# Fitting a minibinder to a charged helical face of a HEPN domain

This site on a HEPN domain-containing protein from Flavobacteriales poses a problem of mixed chemistry. Acidic and basic side chains crowd a largely helical surface, with a few hydrophobic ones among them. Any group a binder covers loses contact with water and needs something in return.

Target sequence: METEAIKYFVNAAQKLDQANKELFKPEEDIVTYLVCKNSQYAIENYLKGYLLRKGIEPNEHQTIDGLYEQCKIINKDFEKVDLSEFNCKSSLDLDSKYCNNVSKVNKCFDAADSLDTFLRQQKII

The starting binder, 65 residues long: MSIEERIAIAEEILETLQEMLAELEKAEADDSISDDEKRYIERLMNLVFILIRAVRFVIRQLQAQ

Predicted structure:
């Protein structure tokens, strides 16, 4: 479980970095879909890694909402990470219409970045 | 200034930026504003997101020391 948790955390951090690098491009060059996909992947993997570290096997088919609620039950401080406005929580394919606007993908990235910061502040990663 | 004091200052700045973002989101949702005002608010929000990312980067660098 510890080794698997570390793999989730490493994967999440790499995807967060990829999303961050995309956002540094000029606005007209940003592939907004990639920012959202990488941010969603980072959130899912951070939450799964946390659950594994706490001895809970994450369900492969759980939504971000389900993972987040499990994390809040274990550690109430997760309430400080606001994922309620992360509208890219559904299927990762082309169904997320919120990921075609730079302003909205900034919100997706901010949610993922805030989770990374929270986990580092808590000394979890 | 100690590393811990620098982190605390950066966290205070982050909190202020997050409050600014929340106020800008409220202003953007206001039905009475013009399209030009909405675009201006969106540009301000994008700037605040850039500043938040920069401040979080500083915190991470300080924590790595």
């Amino acid at each position: 479980m510890e080794t698997e948790a570390i793999k989730y955390f490493v994967n999440a951090a790499q995807k967060l970095d990829q999303a961050n690098k995309e956002l540094f491009k000029p606005e007209e060059d940003i592939v907004t879909y990639l920012v959202c996909k990488n941010s969603q992947y980072a959130i899912e993997n951070y939450l799964k890694g946390y659950l594994l570290r706490k001895g809970i096997e994450p369900n492969e088919h759980q939504t971000i909402d389900g993972l987040y609620e499990q994390c809040k039950i274990i550690n109430k401080d997760f309430e400080k990470v606001d994922l309620s406005e992360f509208n890219c929580k559904s299927s990762l394919d082309l169904d997320s219409k919120y990921c075609n606007n730079v302003s909205k993908v900034n919100k997706c990235f901010d949610a993922a970045d805030s989770l990374d910061t929270f986990l580092r502040q808590q000394k979890i990663i | 200034m100690s590393i811990e004091e620098r982190i605390a200052i950066a966290e205070e700045i982050l909190e202020t930026l997050q409050e600014m973002l929340a106020e800008l989101e409220k202003a953007e949702a206001d039905d009475s504003i013009s399209d030009d005002e909405k675009r201006y608010i969106e540009r301000l929000m994008n700037l605040v997101f850039i500043l938040i990312r920069a401040v979080r980067f500083v915190i991470r660098q300080l924590q790595a020391q």

All structures and binding effects here come from computation, not from experiment. Each step mutates the working design, the best so far, and is compared with it; only improvements carry forward. Mutations are always in the binder, on its second helix except for positions 11 and 25 on the first.

## Phenylalanine 49 to asparagine, arginine 56 to lysine

Is the interaction likely to be reinforced by these mutations?

Prediction: No, likely undermined.

Phe49 lies against target Asn106, Lys107 and Asp110, while Arg56 forms salt bridges with target Asp110 and Asp113. The variant has no reliable pose. Losing the ring or arginine's broad charged tip could be responsible.

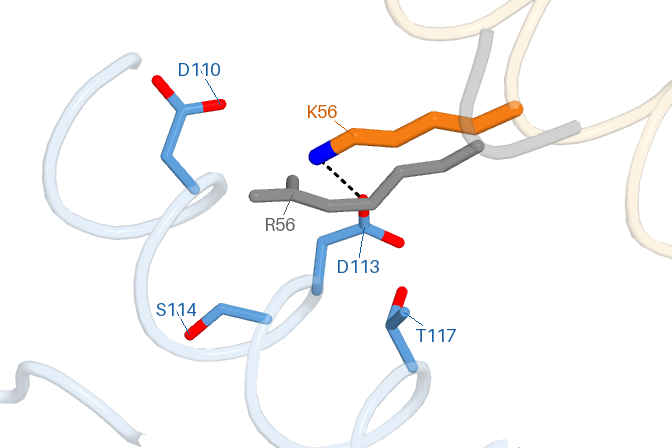
Arginine 56 to lysine near target Asp110, Asp113, Ser114 and Thr117, with the old side chain gray, the new one orange and target residues blue. Each close-up shows one of several predicted models, with close polar atoms joined by dashes; only those that persist from model to model count as bonds in the text.

## Isoleucine 52 to lysine

Does this mutation compromise binding?

Prediction: It doesn't; it strengthens it.

Ile52 only grazes target Asp110, whereas lysine forms a salt bridge with it. A positive charge probably suits this acidic neighbor better than a hydrocarbon does. Lys52 joins the working design.

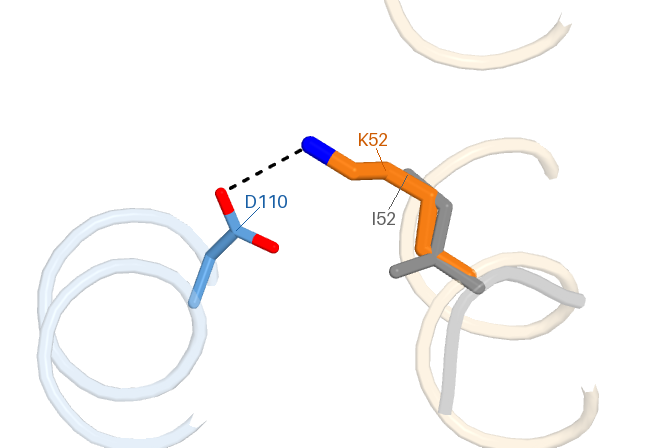
Isoleucine 52 to lysine beside target Asp110.

## Glutamate 42 to aspartate, arginine 53 to glutamate

Does the binder hold the target better with this pair?

Prediction: No, much worse.

Glu42 hardly reaches target Ser103, but Arg53 rests on target Leu23 and Phe109 and hydrogen-bonds to Asn106. No dependable pose remains. Reversing a charge near the target's aspartates is the likelier cause, though it is not tested alone.

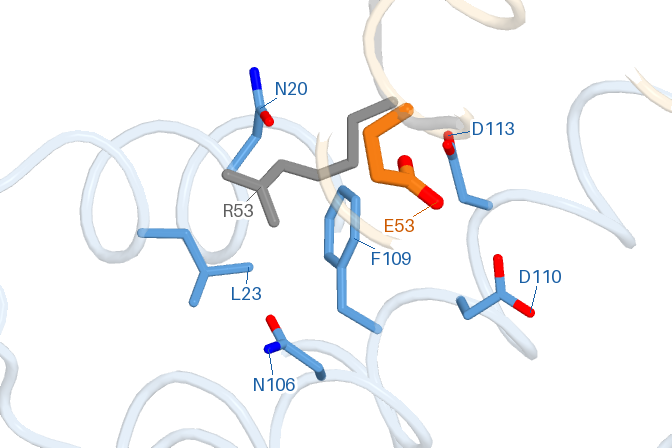
Arginine 53 to glutamate, overlaid on the earlier pose, near target Leu23, Asn106, Phe109 and Asp110.

## Lysine 52 to glutamine

Is this mutation beneficial, detrimental or neutral?

Prediction: Strongly detrimental.

Neutral glutamine cannot replace the salt bridge to target Asp110, and the pose becomes uncertain. Charge seems to matter, although the starting design binds in the model with neutral isoleucine here, so the lost bridge may not explain everything.

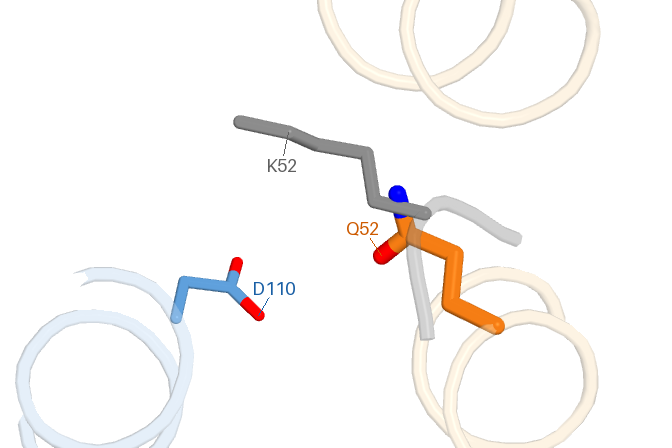
Lysine 52 to glutamine beside target Asp110.

## Glutamate 11 to aspartate, arginine 56 to methionine

Do these mutations raise binding?

Prediction: They don't; they lower it sharply.

Glu11 hydrogen-bonds to target Gln121, which shorter aspartate may struggle to reach. Methionine lacks the charge Arg56 offers target Asp110 and Asp113. Either change could explain why no convincing complex emerges.

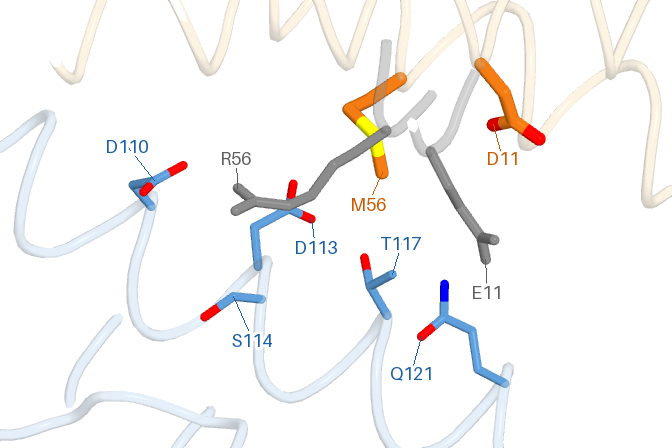
Arginine 56 to methionine and glutamate 11 to aspartate, with target Asp110, Asp113 and Gln121.

## Glutamate 11 to arginine, arginine 60 to leucine

Is the effect on affinity positive, negative or null?

Prediction: Negative.

Arg11 loses the hydrogen bond to target Gln121. Leu60 lies against target Thr117 and Arg120 but gives up salt bridges to Asp113 and Asp116. Binder Ile59 and Gln63 gain packing on target Gln121, apparently too little compensation.

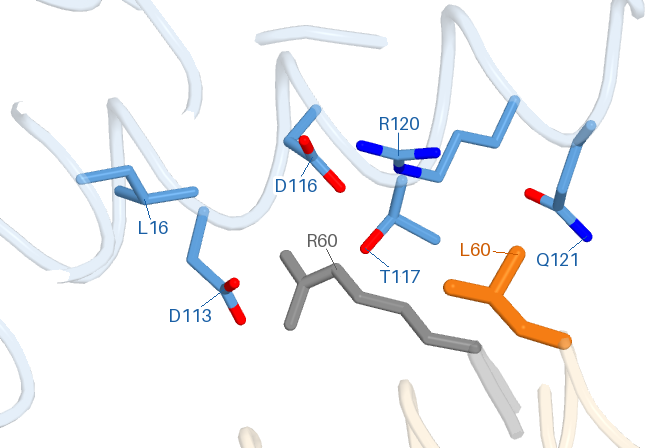
Arginine 60 to leucine among target Asp113, Asp116, Thr117 and Arg120.

## Phenylalanine 49 to tyrosine, glutamine 63 to leucine

Are these mutations likely to reinforce the interaction?

Prediction: Yes, likely reinforced by a wide margin.

Tyr49 keeps the ring's contacts with target Asn106, Lys107 and Asp110, adding a hydroxyl that may suit these polar surroundings. Leu63 settles against target Arg120 and Gln121, which Gln63 only brushes, and binder Ile59 also meets Gln121. The credit cannot be divided, and both mutations enter the working design.

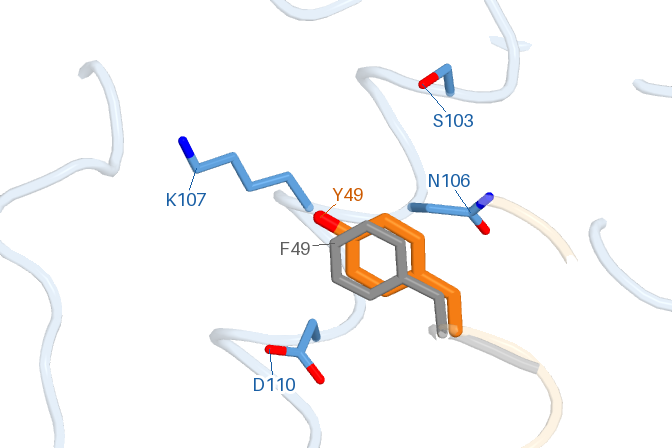
Phenylalanine 49 to tyrosine against target Asn106, Lys107 and Asp110.

## Tyrosine 49 to glycine, leucine 63 to phenylalanine

Does this pair compromise binding?

Prediction: Yes, severely.

The model cannot place this binder with confidence. Glycine removes the ring covering target Asn106, Lys107 and Asp110 and tends to loosen helices. Phenylalanine may also be too bulky beside target Arg120 and Gln121.

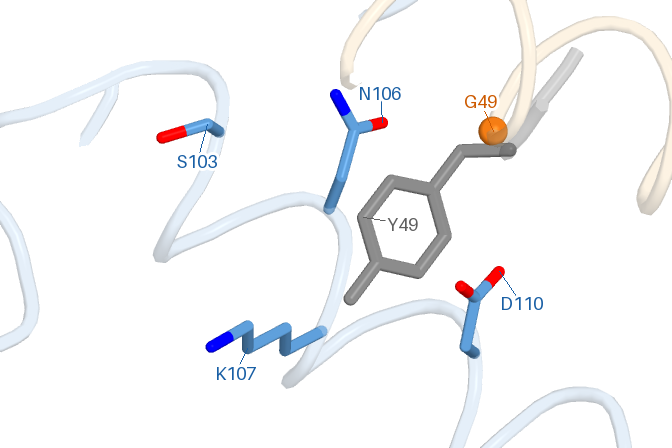
Tyrosine 49 to glycine near target Asn106, Lys107 and Asp110.

## Asparagine 46 to isoleucine, tyrosine 49 to glycine

Does the binder grip better with these mutations?

Prediction: No, far worse.

Position 46 trades a hydrogen bond to target Asn106 for packing on Glu27, Val102 and Ser103. Gly49 makes no lasting contact, and binder Ile59 leaves target Gln121. The new packing seemingly cannot cover those losses.

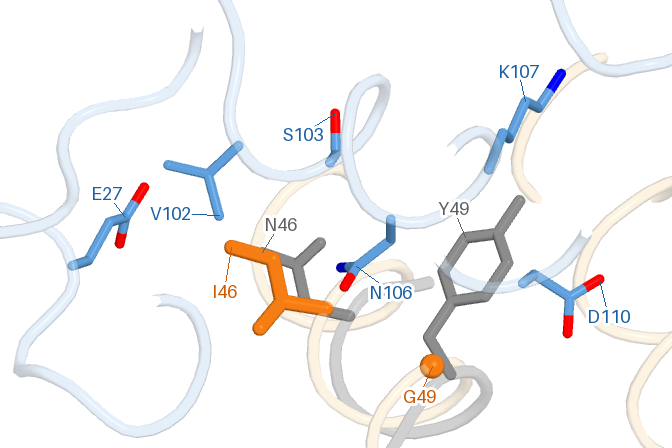
Asparagine 46 to isoleucine and tyrosine 49 to glycine, with target Glu27, Val102, Ser103 and Asn106.

## Tyrosine 49 to glycine, lysine 52 to glutamate

Which label fits: beneficial, detrimental or neutral?

Prediction: Highly detrimental.

Both original residues touch target Asp110. One mutation strips away a ring, and the other turns a salt bridge into probable repulsion. No trustworthy pose results.

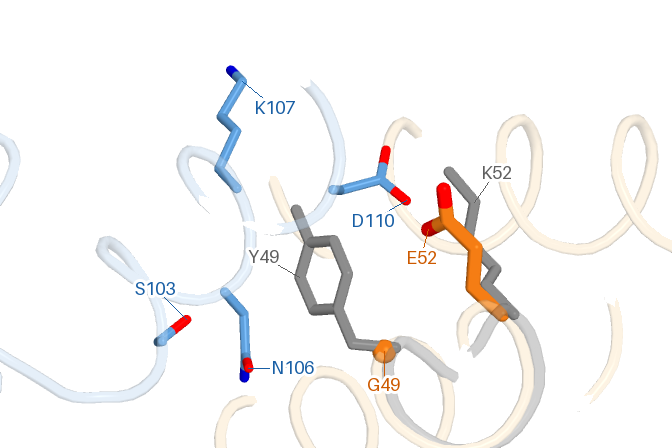
Tyrosine 49 to glycine and lysine 52 to glutamate, overlaid on the earlier pose, near target Lys107 and Asp110.

## Tyrosine 49 to arginine, leucine 63 to glycine

Does this combination raise binding?

Prediction: It doesn't; it lowers it greatly.

Arginine replaces a ring with a positive charge near target Lys107, while glycine removes the side chain resting on target Arg120 and Gln121. Either might explain the lack of a settled pose.

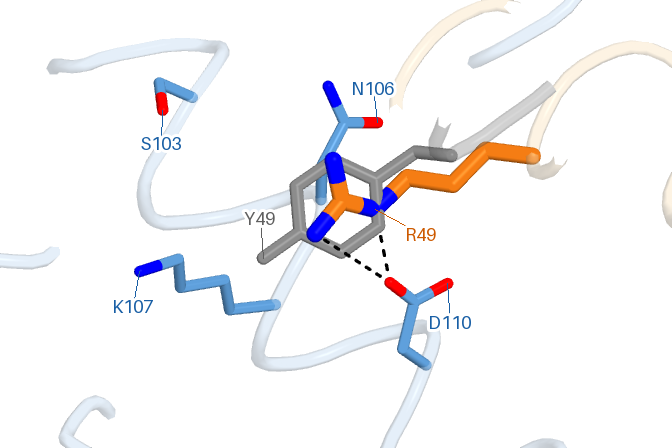
Tyrosine 49 to arginine near target Asn106, Lys107 and Asp110.

## Tyrosine 49 to tryptophan

Is this mutation's effect on affinity positive, negative or null?

Prediction: Negative.

Tryptophan covers the same target residues, Asn106, Lys107 and Asp110. However, binder Asn46 loses its hydrogen bond to target Asn106, and binder Ile59 slips off target Gln121. The larger ring may nudge the helix out of place.

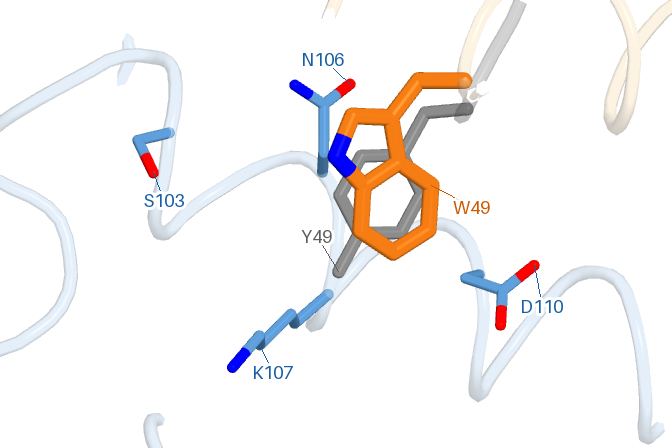
Tyrosine 49 to tryptophan against target Asn106, Lys107 and Asp110.

## Tyrosine 49 to glutamine, arginine 53 to tyrosine

Is the interaction likely to be reinforced by this pair?

Prediction: No, likely badly undermined.

Position 49 loses its ring and position 53 its charge. Both original side chains touch target Asn106, so this may disturb one patch from two sides. The model finds no secure placement.

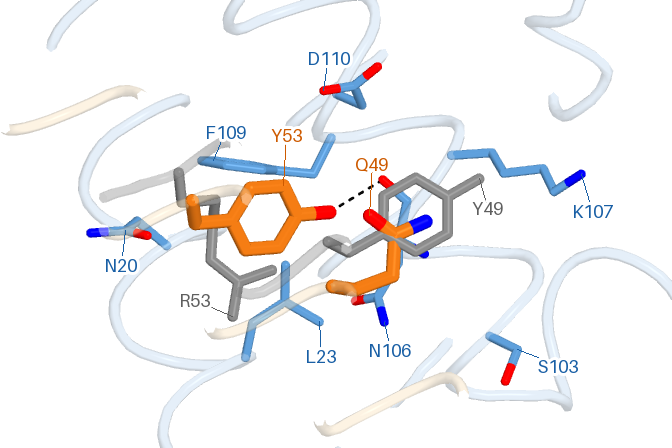
Arginine 53 to tyrosine and tyrosine 49 to glutamine, with target Leu23, Asn106, Lys107 and Phe109.

## Glutamate 25 to serine, arginine 53 to tyrosine

Do these mutations compromise binding?

Prediction: No, binding is about the same.

Tyr53 preserves the contacts with target Leu23, Phe109 and Asn106, adding Phe24, Asp110 and a hydrogen bond to Asn106's backbone. Meanwhile, target Lys107 loses its salt bridge with binder Glu25 and its contact with binder Tyr49. Gains and losses may cancel, and neither mutation is kept. Tolerance of Tyr53 here points to Gln49 as the previous step's main problem.

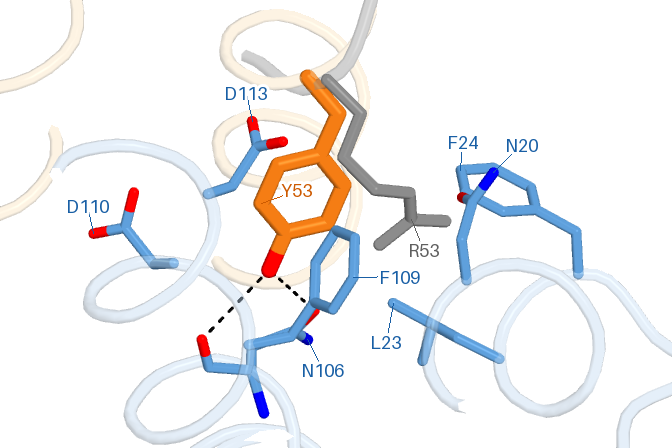
Arginine 53 to tyrosine among target Leu23, Phe24, Asn106 and Phe109.

## Tyrosine 49 to methionine

Does the binder bind better with methionine here?

Prediction: No, much worse.

Methionine still touches target Asn106, Lys107 and Asp110, and binder Arg53 even gains a hydrogen bond to target Asn20. The contacts do not explain the drop; perhaps a rigid, flat ring fits better than a flexible chain.

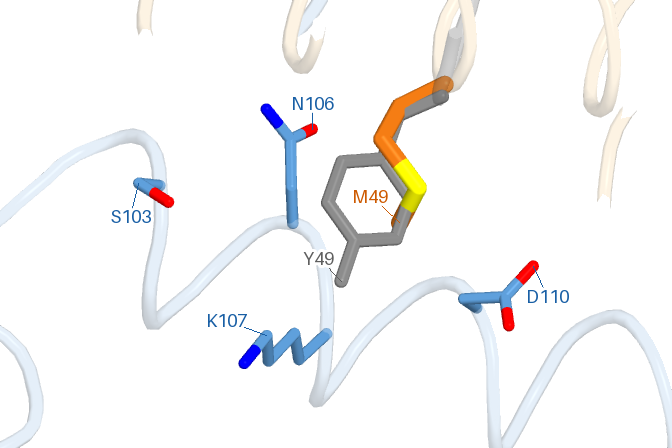
Tyrosine 49 to methionine against target Asn106, Lys107 and Asp110.

## Glutamate 11 to histidine, arginine 60 to lysine

Is this pair beneficial, detrimental or neutral?

Prediction: Beneficial.

His11 retains the hydrogen bond to target Gln121, although binder Ile59 loses its contact there. Lys60 keeps the salt bridges to target Asp113 and Asp116 and lies against Thr117 and Arg120, without arginine's close approach of like charges to Arg120. Reduced repulsion may help, but neither mutation is tested alone. Both join the working design.

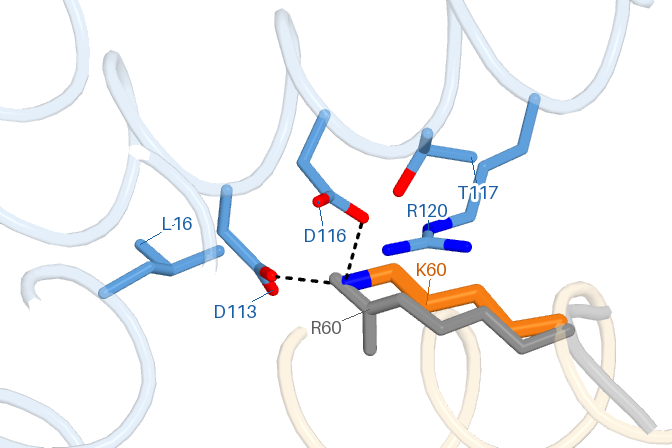
Arginine 60 to lysine among target Asp113, Asp116, Thr117 and Arg120.

## Arginine 53 to valine, arginine 56 to leucine

Do these mutations raise binding?

Prediction: They don't; they lower it steeply.

Valine is probably too short to reach target Leu23 and Phe109 and cannot hydrogen-bond through its side chain to Asn106. Leucine cannot form salt bridges with target Asp110 and Asp113. No credible pose survives.

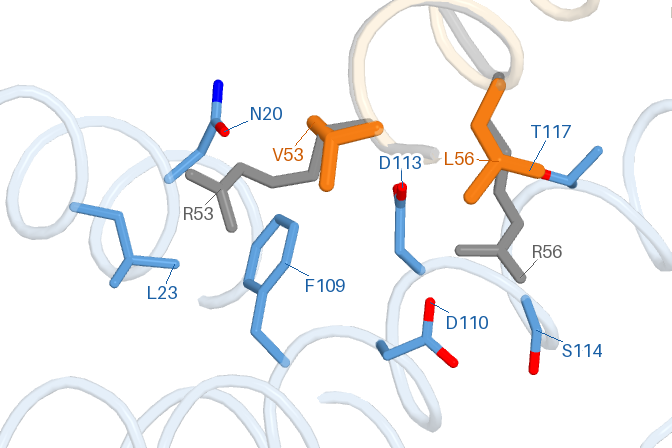
Arginine 56 to leucine and arginine 53 to valine, overlaid on the earlier pose, near target Leu23, Phe109, Asp110 and Asp113.

## What this target wants

The best design carries His11, Tyr49, Lys52, Lys60 and Leu63. Its interface is modelled with confidence, and its predicted binding is far better than at the start.

Final sequence: MSIEERIAIAHEILETLQEMLAELEKAEADDSISDDEKRYIERLMNLVYILKRAVRFVIKQLLAQ

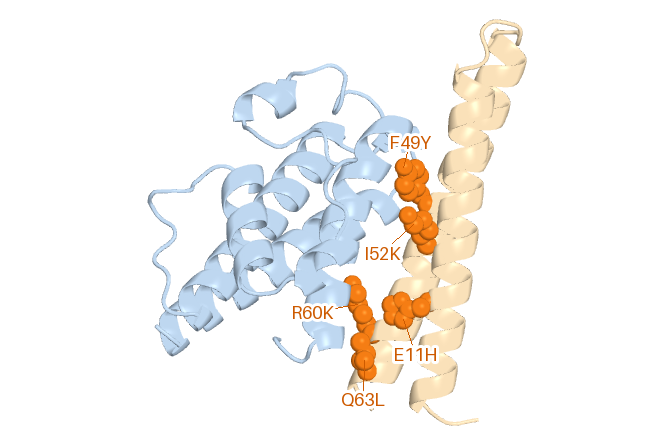
The final complex, target pale blue and binder pale orange, with side chains that differ from the start as orange spheres.

The predictions favor a row of positive charges on the binder's second helix: Lys52, Arg56 and Lys60 facing target Asp110, Asp113 and Asp116. They favor tyrosine at binder position 49, over target Asn106 and Lys107, together with leucine at 63, against target Arg120 and Gln121.

Binder position 53 appears to need a large side chain that can both pack and hydrogen-bond, such as arginine or possibly tyrosine. At the edges, binder Asn46 and His11 supply hydrogen bonds to target Asn106 and Gln121.

The predictions disfavor neutralizing or reversing the positive row, and replacing Tyr49 with a nonaromatic residue or the bulkier tryptophan. Much of that evidence comes from paired mutations, so it is firmest for positions 49 and 52, which were also changed alone.